An acidic protein surface poses a chemical problem: its carboxylates are well solvated, and a binder that covers them must replace the water it drives off. The site considered here, on a DUF5666 domain-containing protein from Thermodesulfobacteriota, has loops rich in aspartate and glutamate beside strands bearing hydrophobic side chains. The binder is a nanobody, numbered sequentially along its chain. All structures and effects described are computed predictions, which real binding may not bear out.

Target sequence: MTGLFFLAALCALCPGGRPAWASGDDIRPIRTGVSVSGVVQDDYTEGLLLAADDGTVYLVITPEEVTLEEEEAFHSKNRGTRVTFMGDVYQDEEGSLSLFVKSLP

Starting nanobody: QVQLQESGGGLVQSGGSLRLSCAASRNFLRPYSFGWYRQAPGNQRELVASIRGYALINYVDSVKGRFTISRDIAENTVYLQMNSLNPEDTAVYYCKGLFPEDGKLKKYWGKGTQVTVSS

Predicted starting complex, target first:
């Protein structure tokens, strides 16, 4: 039975039908370990946004150990100022960019 | 580990409304990304609406003005309000979420909820 089950596993490489209760799928970042500098946006109602020097706007995603209170405090302190983040860049199917940081600078 | 659970699907007549919910099993008060997707029989899964962060919202053209995505951060829940439904909206609707885990972003899908719109 082992050889036939490989065919079923190969069909699982055709995503779209995978059971949702499985462990989360890794997303491949489009760039890793980059420095991104820009201005932290004043408005926080949509999230922590960075307008990079090249005009790109990133949604900054903080890791699990950063609390919402800590993120809000960081935003309050840094809004409208230039900040440099270190992290990995992710892009969704819509082309929207996010910067996943290891810590707040 | 994150689990996503959709609810609120069902059978509705054309012109009717439904509200879908997607509850996450873990606290995600930070601005992660969520999306609603749908798949009709014989078709590929397609994006319907997405929300990034707290309120960065996008809709596919066919649902603009009829569907509204929202989130309740305190309840760890994302909603899709579907108004003015028509039979072409018939599909299984899935919630997708992105969450940090083990120093990476990971993608999770819900199990899906059936929406059927009769003429």
């Amino acid at each position: 039975m082992t050889g036939l089950f490989f065919l079923a596993a190969l069909c699982a490489l055709c995503p779209g039908g995978r059971p949702a209760w499985a462990s989360g799928d890794d997303i491949r970042p489009i760039r890793t370990g980059v420095s991104v500098s820009g201005v932290v946006q004043d408005d926080y109602t949509e999230g922590l946004l960075l307008a990079a020097d090249d005009g790109t706007v990133y949604l900054v995603i903080t890791p699990e150990e950063v609390t919402l209170e800590e993120e809000e405090a960081f935003h309050s302190k840094n809004r409208g100022t230039r900040v440099t983040f270190m992290g990995d860049v992710y892009q969704d199917e819509e082309g929207s960019l996010s910067l996943f940081v290891k810590s707040l600078p | 580990q994150v689990q996503l659970q959709e609810s609120g699907g069902g059978l509705v007549q054309s012109g009717g409304s439904l509200r879908l919910s997607c509850a996450a099993s873990r606290n995600f008060l930070r601005p992660y990304s969520f999306g609603w997707y749908r798949q009709a029989p014989g078709n590929q899964r397609e994006l319907v609406a997405s929300i990034r962060g707290y309120a960065l919202i996008n809709y596919v053209d066919s649902v603009k003005g009829r569907f509204t995505i929202s989130r309740d951060i305190a309840e760890n829940t994302v909603y899709l309000q579907m108004n003015s439904l028509n039979p072409e909206d018939t599909a299984v609707y899935y919630c997708k979420g992105l969450f940090p885990e083990d120093g990476k972003l990971k993608k999770y899908w819900g199990k899906g909820t059936q929406v059927t719109v009769s003429s």

The nanobody meets the site with all three complementarity-determining regions (CDRs) and part of its framework. Each mutant is compared with the parent, the best design up to that point.

The first mutant has glutamine in place of Glu101 and arginine in place of Lys104, both in CDR3. Predicted affinity rises. Arg104 keeps the salt bridge to target Asp26 and adds packing against it, while the binder's Arg52 gains a salt bridge to target Asp92. Gln101 only grazes the surface, but removing a negative charge may help near so many carboxylates. Neither replacement can be credited alone, and both pass into the new parent.

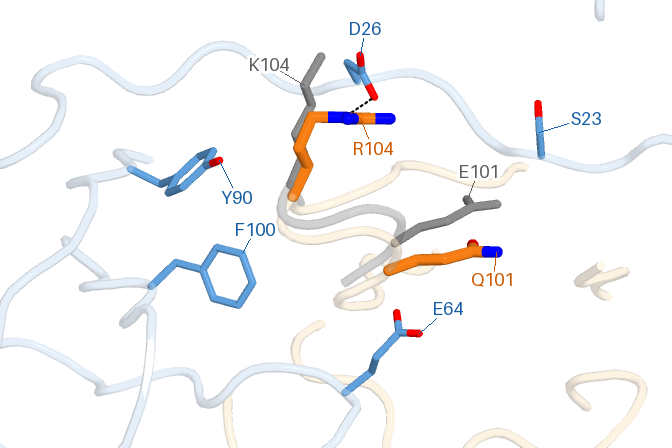
Replacements at 101 and 104 near target Ser23, Asp26 and Glu64, with old side chains gray, new ones orange and target residues blue. Each close-up shows one of several predicted models, with close polar atoms joined by dashes; the text follows the consensus of the predictions, so the two can differ.

With phenylalanine in place of Ala55, in CDR2, predicted affinity falls sharply. The alanine rests against target Glu46, whereas the mutant cannot be placed on the target with any confidence. A large ring may simply not fit here.

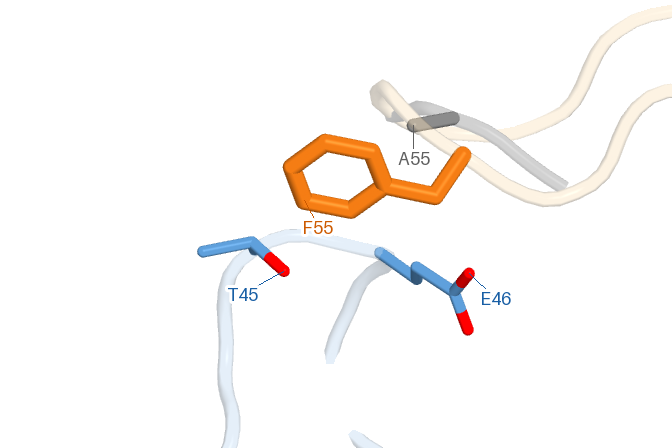
Phenylalanine in place of Ala55, overlaid on the parent's pose near target Thr45 and Glu46.

Tryptophan in place of Tyr54, together with aspartate in place of Tyr108, leaves predicted affinity about level, and the parent stays. Trp54 gives up hydrogen bonds to target Tyr44 and Glu71 but still lies along the target loop from Tyr44 to Gly47, and it reaches Leu68. Asp108 loses the tyrosine's hold on target Ser23 and Gly24. Gains and losses, including others across the interface, may cancel.

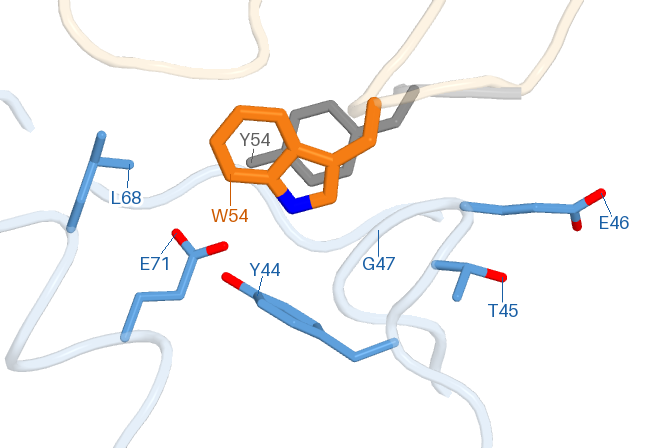
Tryptophan in place of Tyr54, with target Tyr44 to Gly47, Leu68 and Glu71.

A mutant with tyrosine in place of Pro100, in CDR3, scores below the parent. Both residues touch target Phe100, but the contact with target Pro63 disappears, and the binder's Leu105 leaves target Ile61. Proline restricts the backbone and probably helps hold this loop in shape.

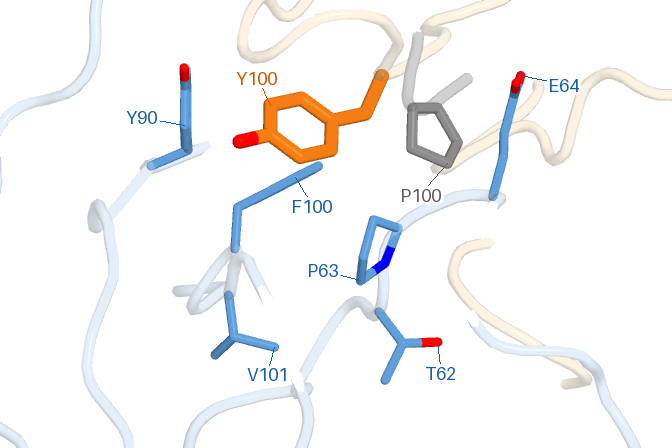
Tyrosine in place of Pro100, near target Pro63 and Phe100.

Histidine in place of Ala55 lowers predicted affinity. It merely brushes target Thr45 and Glu46, and the neighboring binder residue, Tyr54, loses its backbone hydrogen bond to Glu46. As with phenylalanine, bulk seems to hinder the close approach of CDR2.

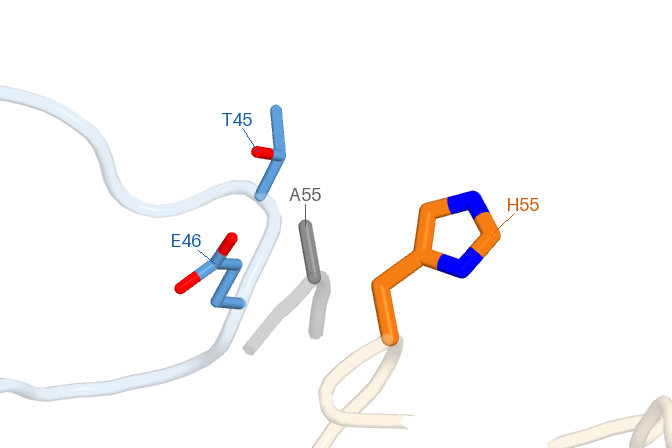
Histidine in place of Ala55, beside target Thr45 and Glu46.

When methionine stands in place of Arg52, in CDR2, predicted affinity falls. Methionine preserves the packing against target Leu59 and Ser96, but it cannot form the salt bridge to Asp92, and the hydrogen bonds to Ser96, Ser98 and the Leu97 backbone vanish. The comparison suggests that arginine's charged tip matters beyond the packing of its stem.

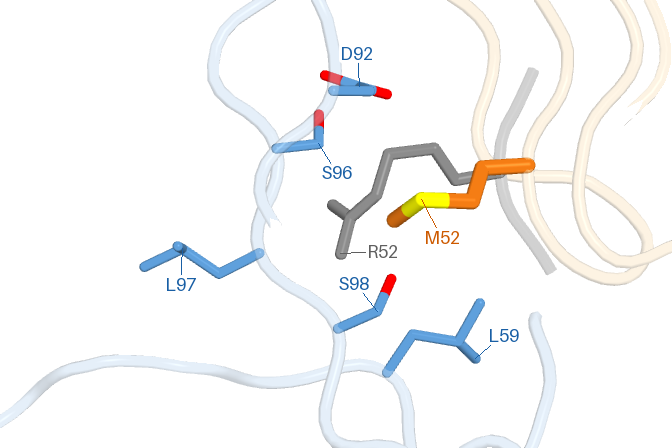
Methionine in place of Arg52, with target Leu59, Asp92 and Ser96 to Ser98.

Alanine in place of Tyr54 scores below the parent. Of the tyrosine's broad packing and hydrogen bonding, only a contact with target Glu46 remains. Since tryptophan was tolerated in a double mutant, coverage of this loop by a ring probably counts for more than the hydroxyl.

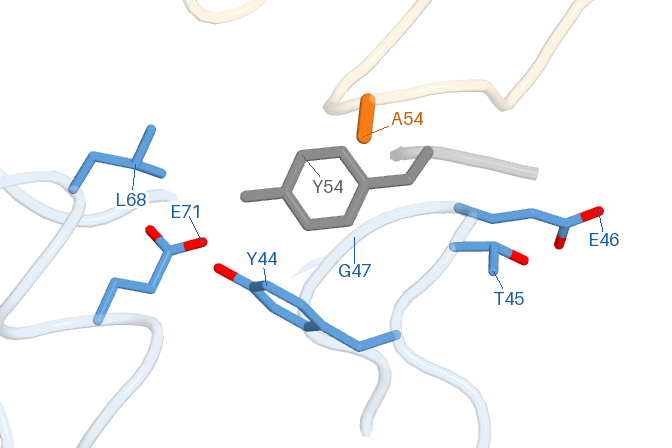
Alanine in place of Tyr54, with target Tyr44 to Gly47 and Glu71.

With histidine in place of Lys106, in CDR3, predicted affinity drops. The lysine touches target Gly24 and pairs with Asp26, while histidine finds no lasting partner. The binder's Pro100 also leaves target Pro63, so the cost may come from lost contact or an altered loop, and need not come from charge.

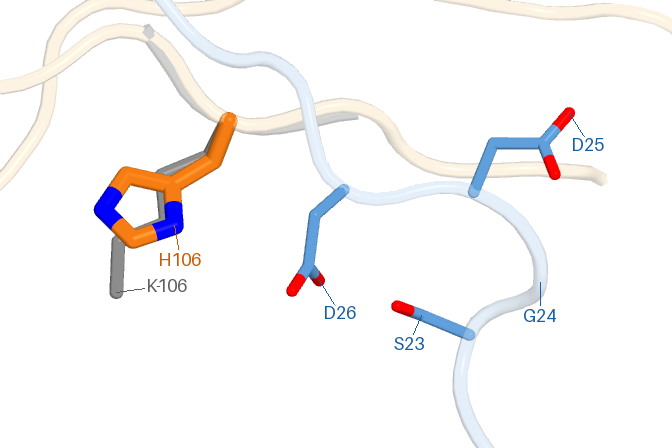
Histidine in place of Lys106, beside target Ser23 to Asp26.

The next mutant carries leucine in place of both Arg52 and Tyr108, and it scores far below the parent. Leu52 retains only the contact with target Leu59, and Leu108 scarcely reaches target Ser23 and Gly24. The binder's Arg30 also loses its hydrogen bond to the backbone of target Val66. The methionine result points toward position 52, although the shares cannot be separated.

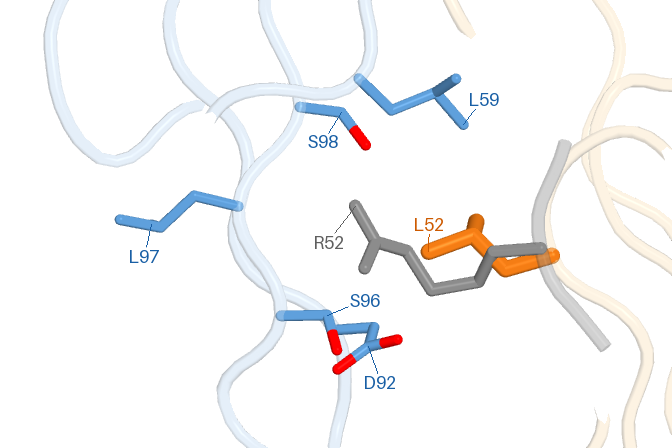
Leucine in place of Arg52, with target Leu59, Asp92 and Ser96 to Ser98.

Glutamine in place of Arg104 makes little difference to predicted affinity, and arginine is retained. The salt bridge to target Asp26 is gone, leaving only glancing contacts. An ion pair often earns little more than it costs in desolvation, which may be the case here.

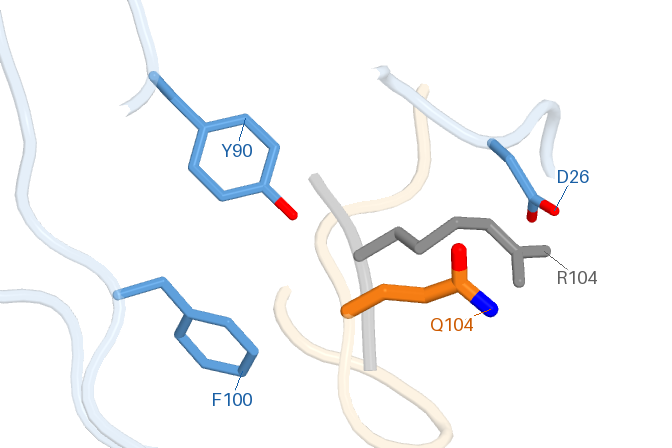
Glutamine in place of Arg104, near target Asp26, Tyr90 and Phe100.

Glutamate in place of Gly53, in CDR2, brings a steep fall in predicted affinity. Glycine lies just within reach of target Glu46 and Leu59, whereas the new carboxylate sits close to target Glu71. The whole nanobody shifts, and its Arg30, Tyr37 and Arg52 lose contacts. Charge repulsion is a likely cause, perhaps compounded by crowding.

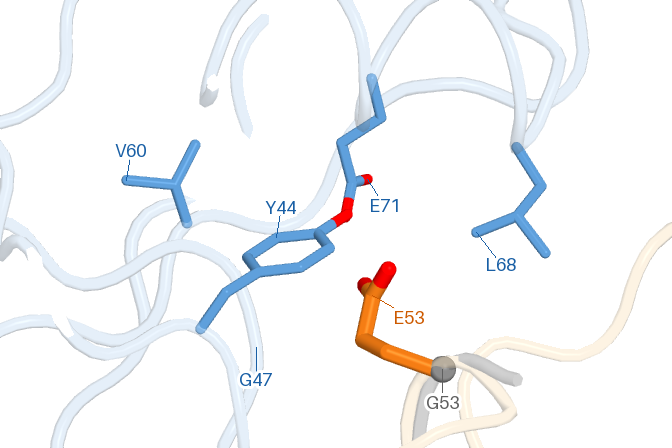
Glutamate in place of Gly53, with the parent overlaid on the mutant's pose near target Tyr44, Gly47 and Glu71.

With isoleucine in place of Leu98, in CDR3, the mutant scores above the parent and succeeds it. Either isomer packs against target Ile27, so the local contacts do not explain the gain. Elsewhere, the binder's Gln1 hydrogen-bonds to target Ser23 and its Tyr54 reaches target Leu68, perhaps reflecting a subtle reseating.

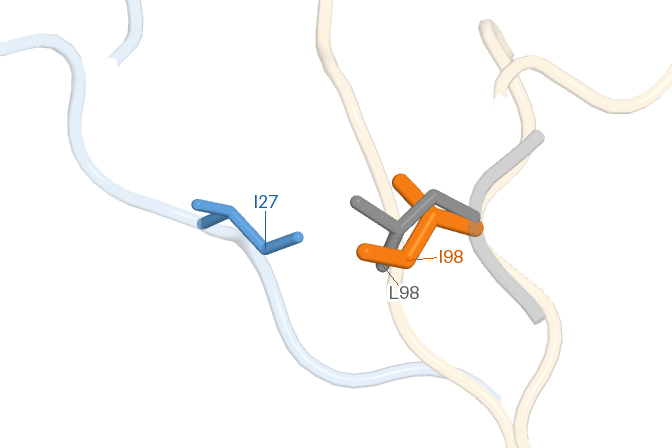
Isoleucine in place of Leu98, beside target Ile27.

Serine in place of Tyr32, in CDR1, raises predicted affinity and is carried forward. Serine keeps the contact with target Ile61 but gives up those with Leu59 and Ser98. Meanwhile, new backbone hydrogen bonds link the binder's Ala55 to target Glu46 and its Leu105 to target Tyr90, though Gln1 loses its bond. Removing the ring may let the other loops settle closer.

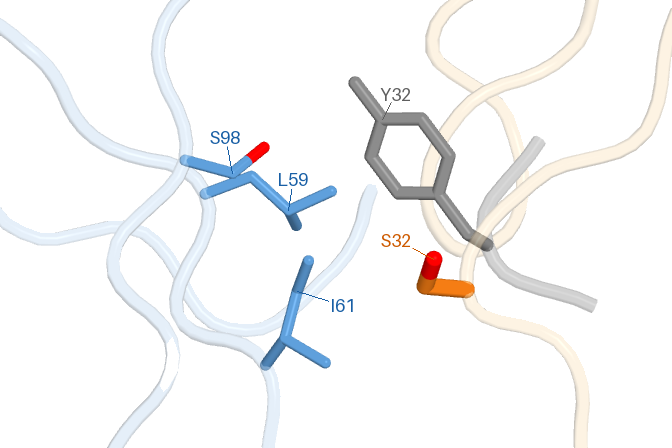
Serine in place of Tyr32, with target Leu59, Ile61 and Ser98.

Predicted affinity falls with aspartate in place of Ser32 and serine in place of Gly103. Asp32 touches target Ile61 and restores a hydrogen bond to Ser98, while position 103 remains marginal to the interface. The backbone bond from binder Ala55 to target Glu46 is lost. Placing a carboxylate against a hydrophobic strand could be costly, but so could removing a glycine from CDR3.

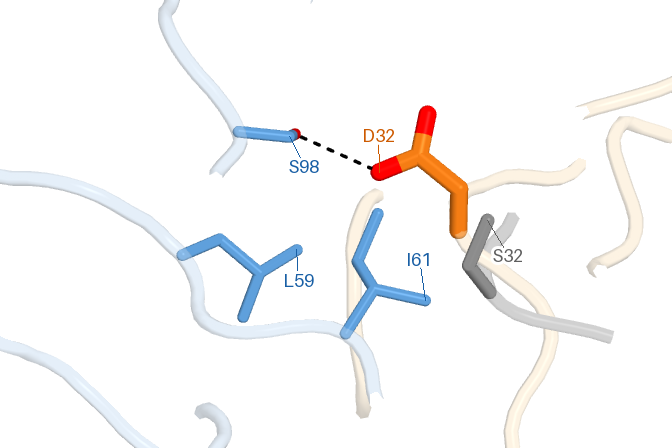
Aspartate in place of Ser32, with target Leu59, Ile61 and Ser98.

Isoleucine in place of Leu56, in CDR2, scores about the same as the parent and is not kept. It still packs against target Glu46 but misses Leu59, and the backbone bond from binder Ala55 is absent. Evidently neither contact is decisive here.

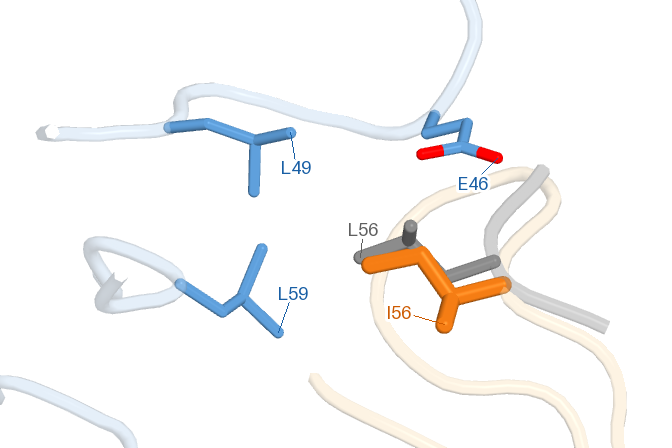
Isoleucine in place of Leu56, with target Glu46, Leu49 and Leu59.

With arginine in place of Lys107, in CDR3, predicted affinity holds steady and lysine stays. Both residues form a backbone hydrogen bond with target Asp25 and lie against Ile27. Neither interaction needs a particular charged tip, which probably explains the tolerance.

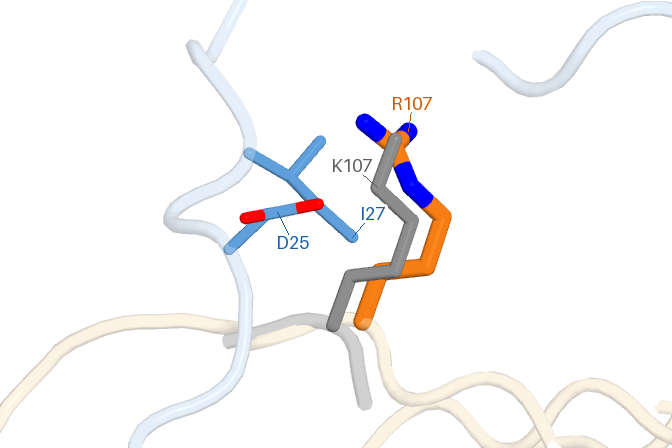
Arginine in place of Lys107, beside target Asp25 and Ile27.

A mutant with serine in place of Arg52 scores far below the parent. Serine hardly reaches target Leu59 or Asp92, and the hydrogen bonds to Leu97 and Ser98 disappear. Methionine at least preserved the packing, while serine forfeits that too, suggesting that both length and charge are needed.

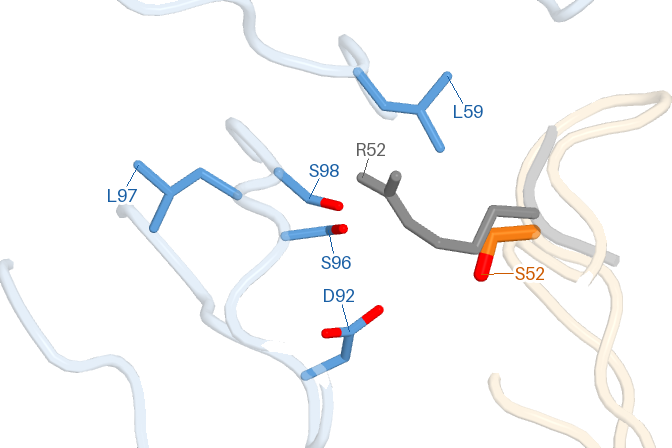
Serine in place of Arg52, with target Leu59, Asp92 and Ser96 to Ser98.

Tyrosine in place of Gly53, combined with leucine in place of Ala55, lowers predicted affinity greatly. Both new side chains pack against the target loop around Glu46. Between them, however, the binder's Tyr54 loses its contacts with target Tyr44 and Glu46, and the backbone bonds from positions 54 and 55 break. Either replacement could be responsible, as larger residues fared poorly at each position alone.

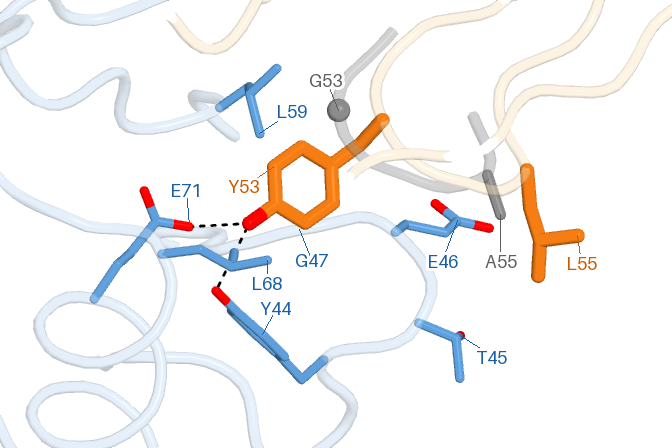
Tyrosine in place of Gly53 and leucine in place of Ala55, with target Tyr44 to Gly47.

Valine in place of Lys106 leaves predicted affinity essentially unchanged and is not adopted. In this parent the lysine only skims the target and no longer pairs with Asp26, while valine packs against target Gly24 and Asp25. Charge thus appears dispensable here, although the earlier histidine, in a different parent, shows that not every substitute serves.

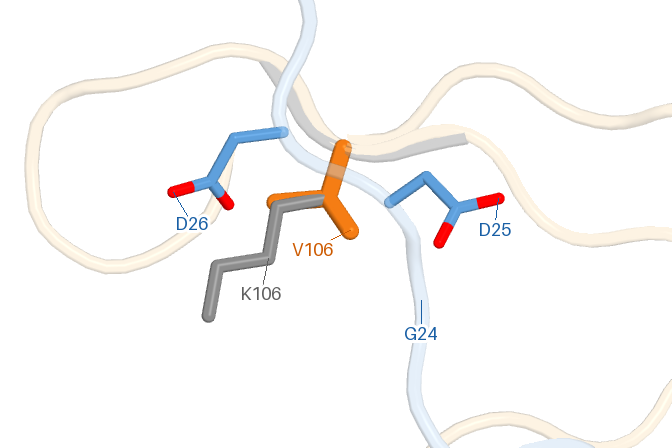
Valine in place of Lys106, beside target Gly24 to Asp26.

The best design overall carries Ser32, Ile98, Gln101 and Arg104. It scores far above the starting nanobody, and its interface is predicted with confidence.

Final nanobody: QVQLQESGGGLVQSGGSLRLSCAASRNFLRPSSFGWYRQAPGNQRELVASIRGYALINYVDSVKGRFTISRDIAENTVYLQMNSLNPEDTAVYYCKGIFPQDGRLKKYWGKGTQVTVSS

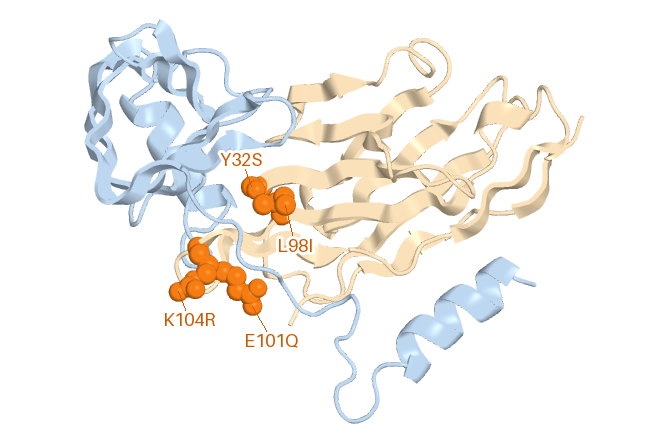
The final complex, with the target pale blue, the nanobody pale orange and the changed side chains as orange spheres.

The predictions favor a binder anchored by arginine at position 52, long enough to lie across target Leu59 and Ser96 and able to bond with Asp92, Ser98 and the Leu97 backbone. They favor an aromatic ring at 54, flanked by glycine at 53 and alanine at 55, so that CDR2 can pair its backbone with target Glu46. Position 32 does best with a small, neutral side chain against target Ile61.

In CDR3, the preferred residues are isoleucine at 98, against target Ile27, and proline at 100, against target Phe100. The binder's Leu105 covers the hydrophobic patch formed by target Ile27, Ile61, Tyr90 and Phe100, and its Arg30 pairs with target Glu71, though neither position was varied. Positive charge at 104 or 106 appears optional despite the acidic surface. The changes to avoid are loss of Arg52, removal of the ring at 54, bulk at 53 or 55, and negative charge near target Glu71.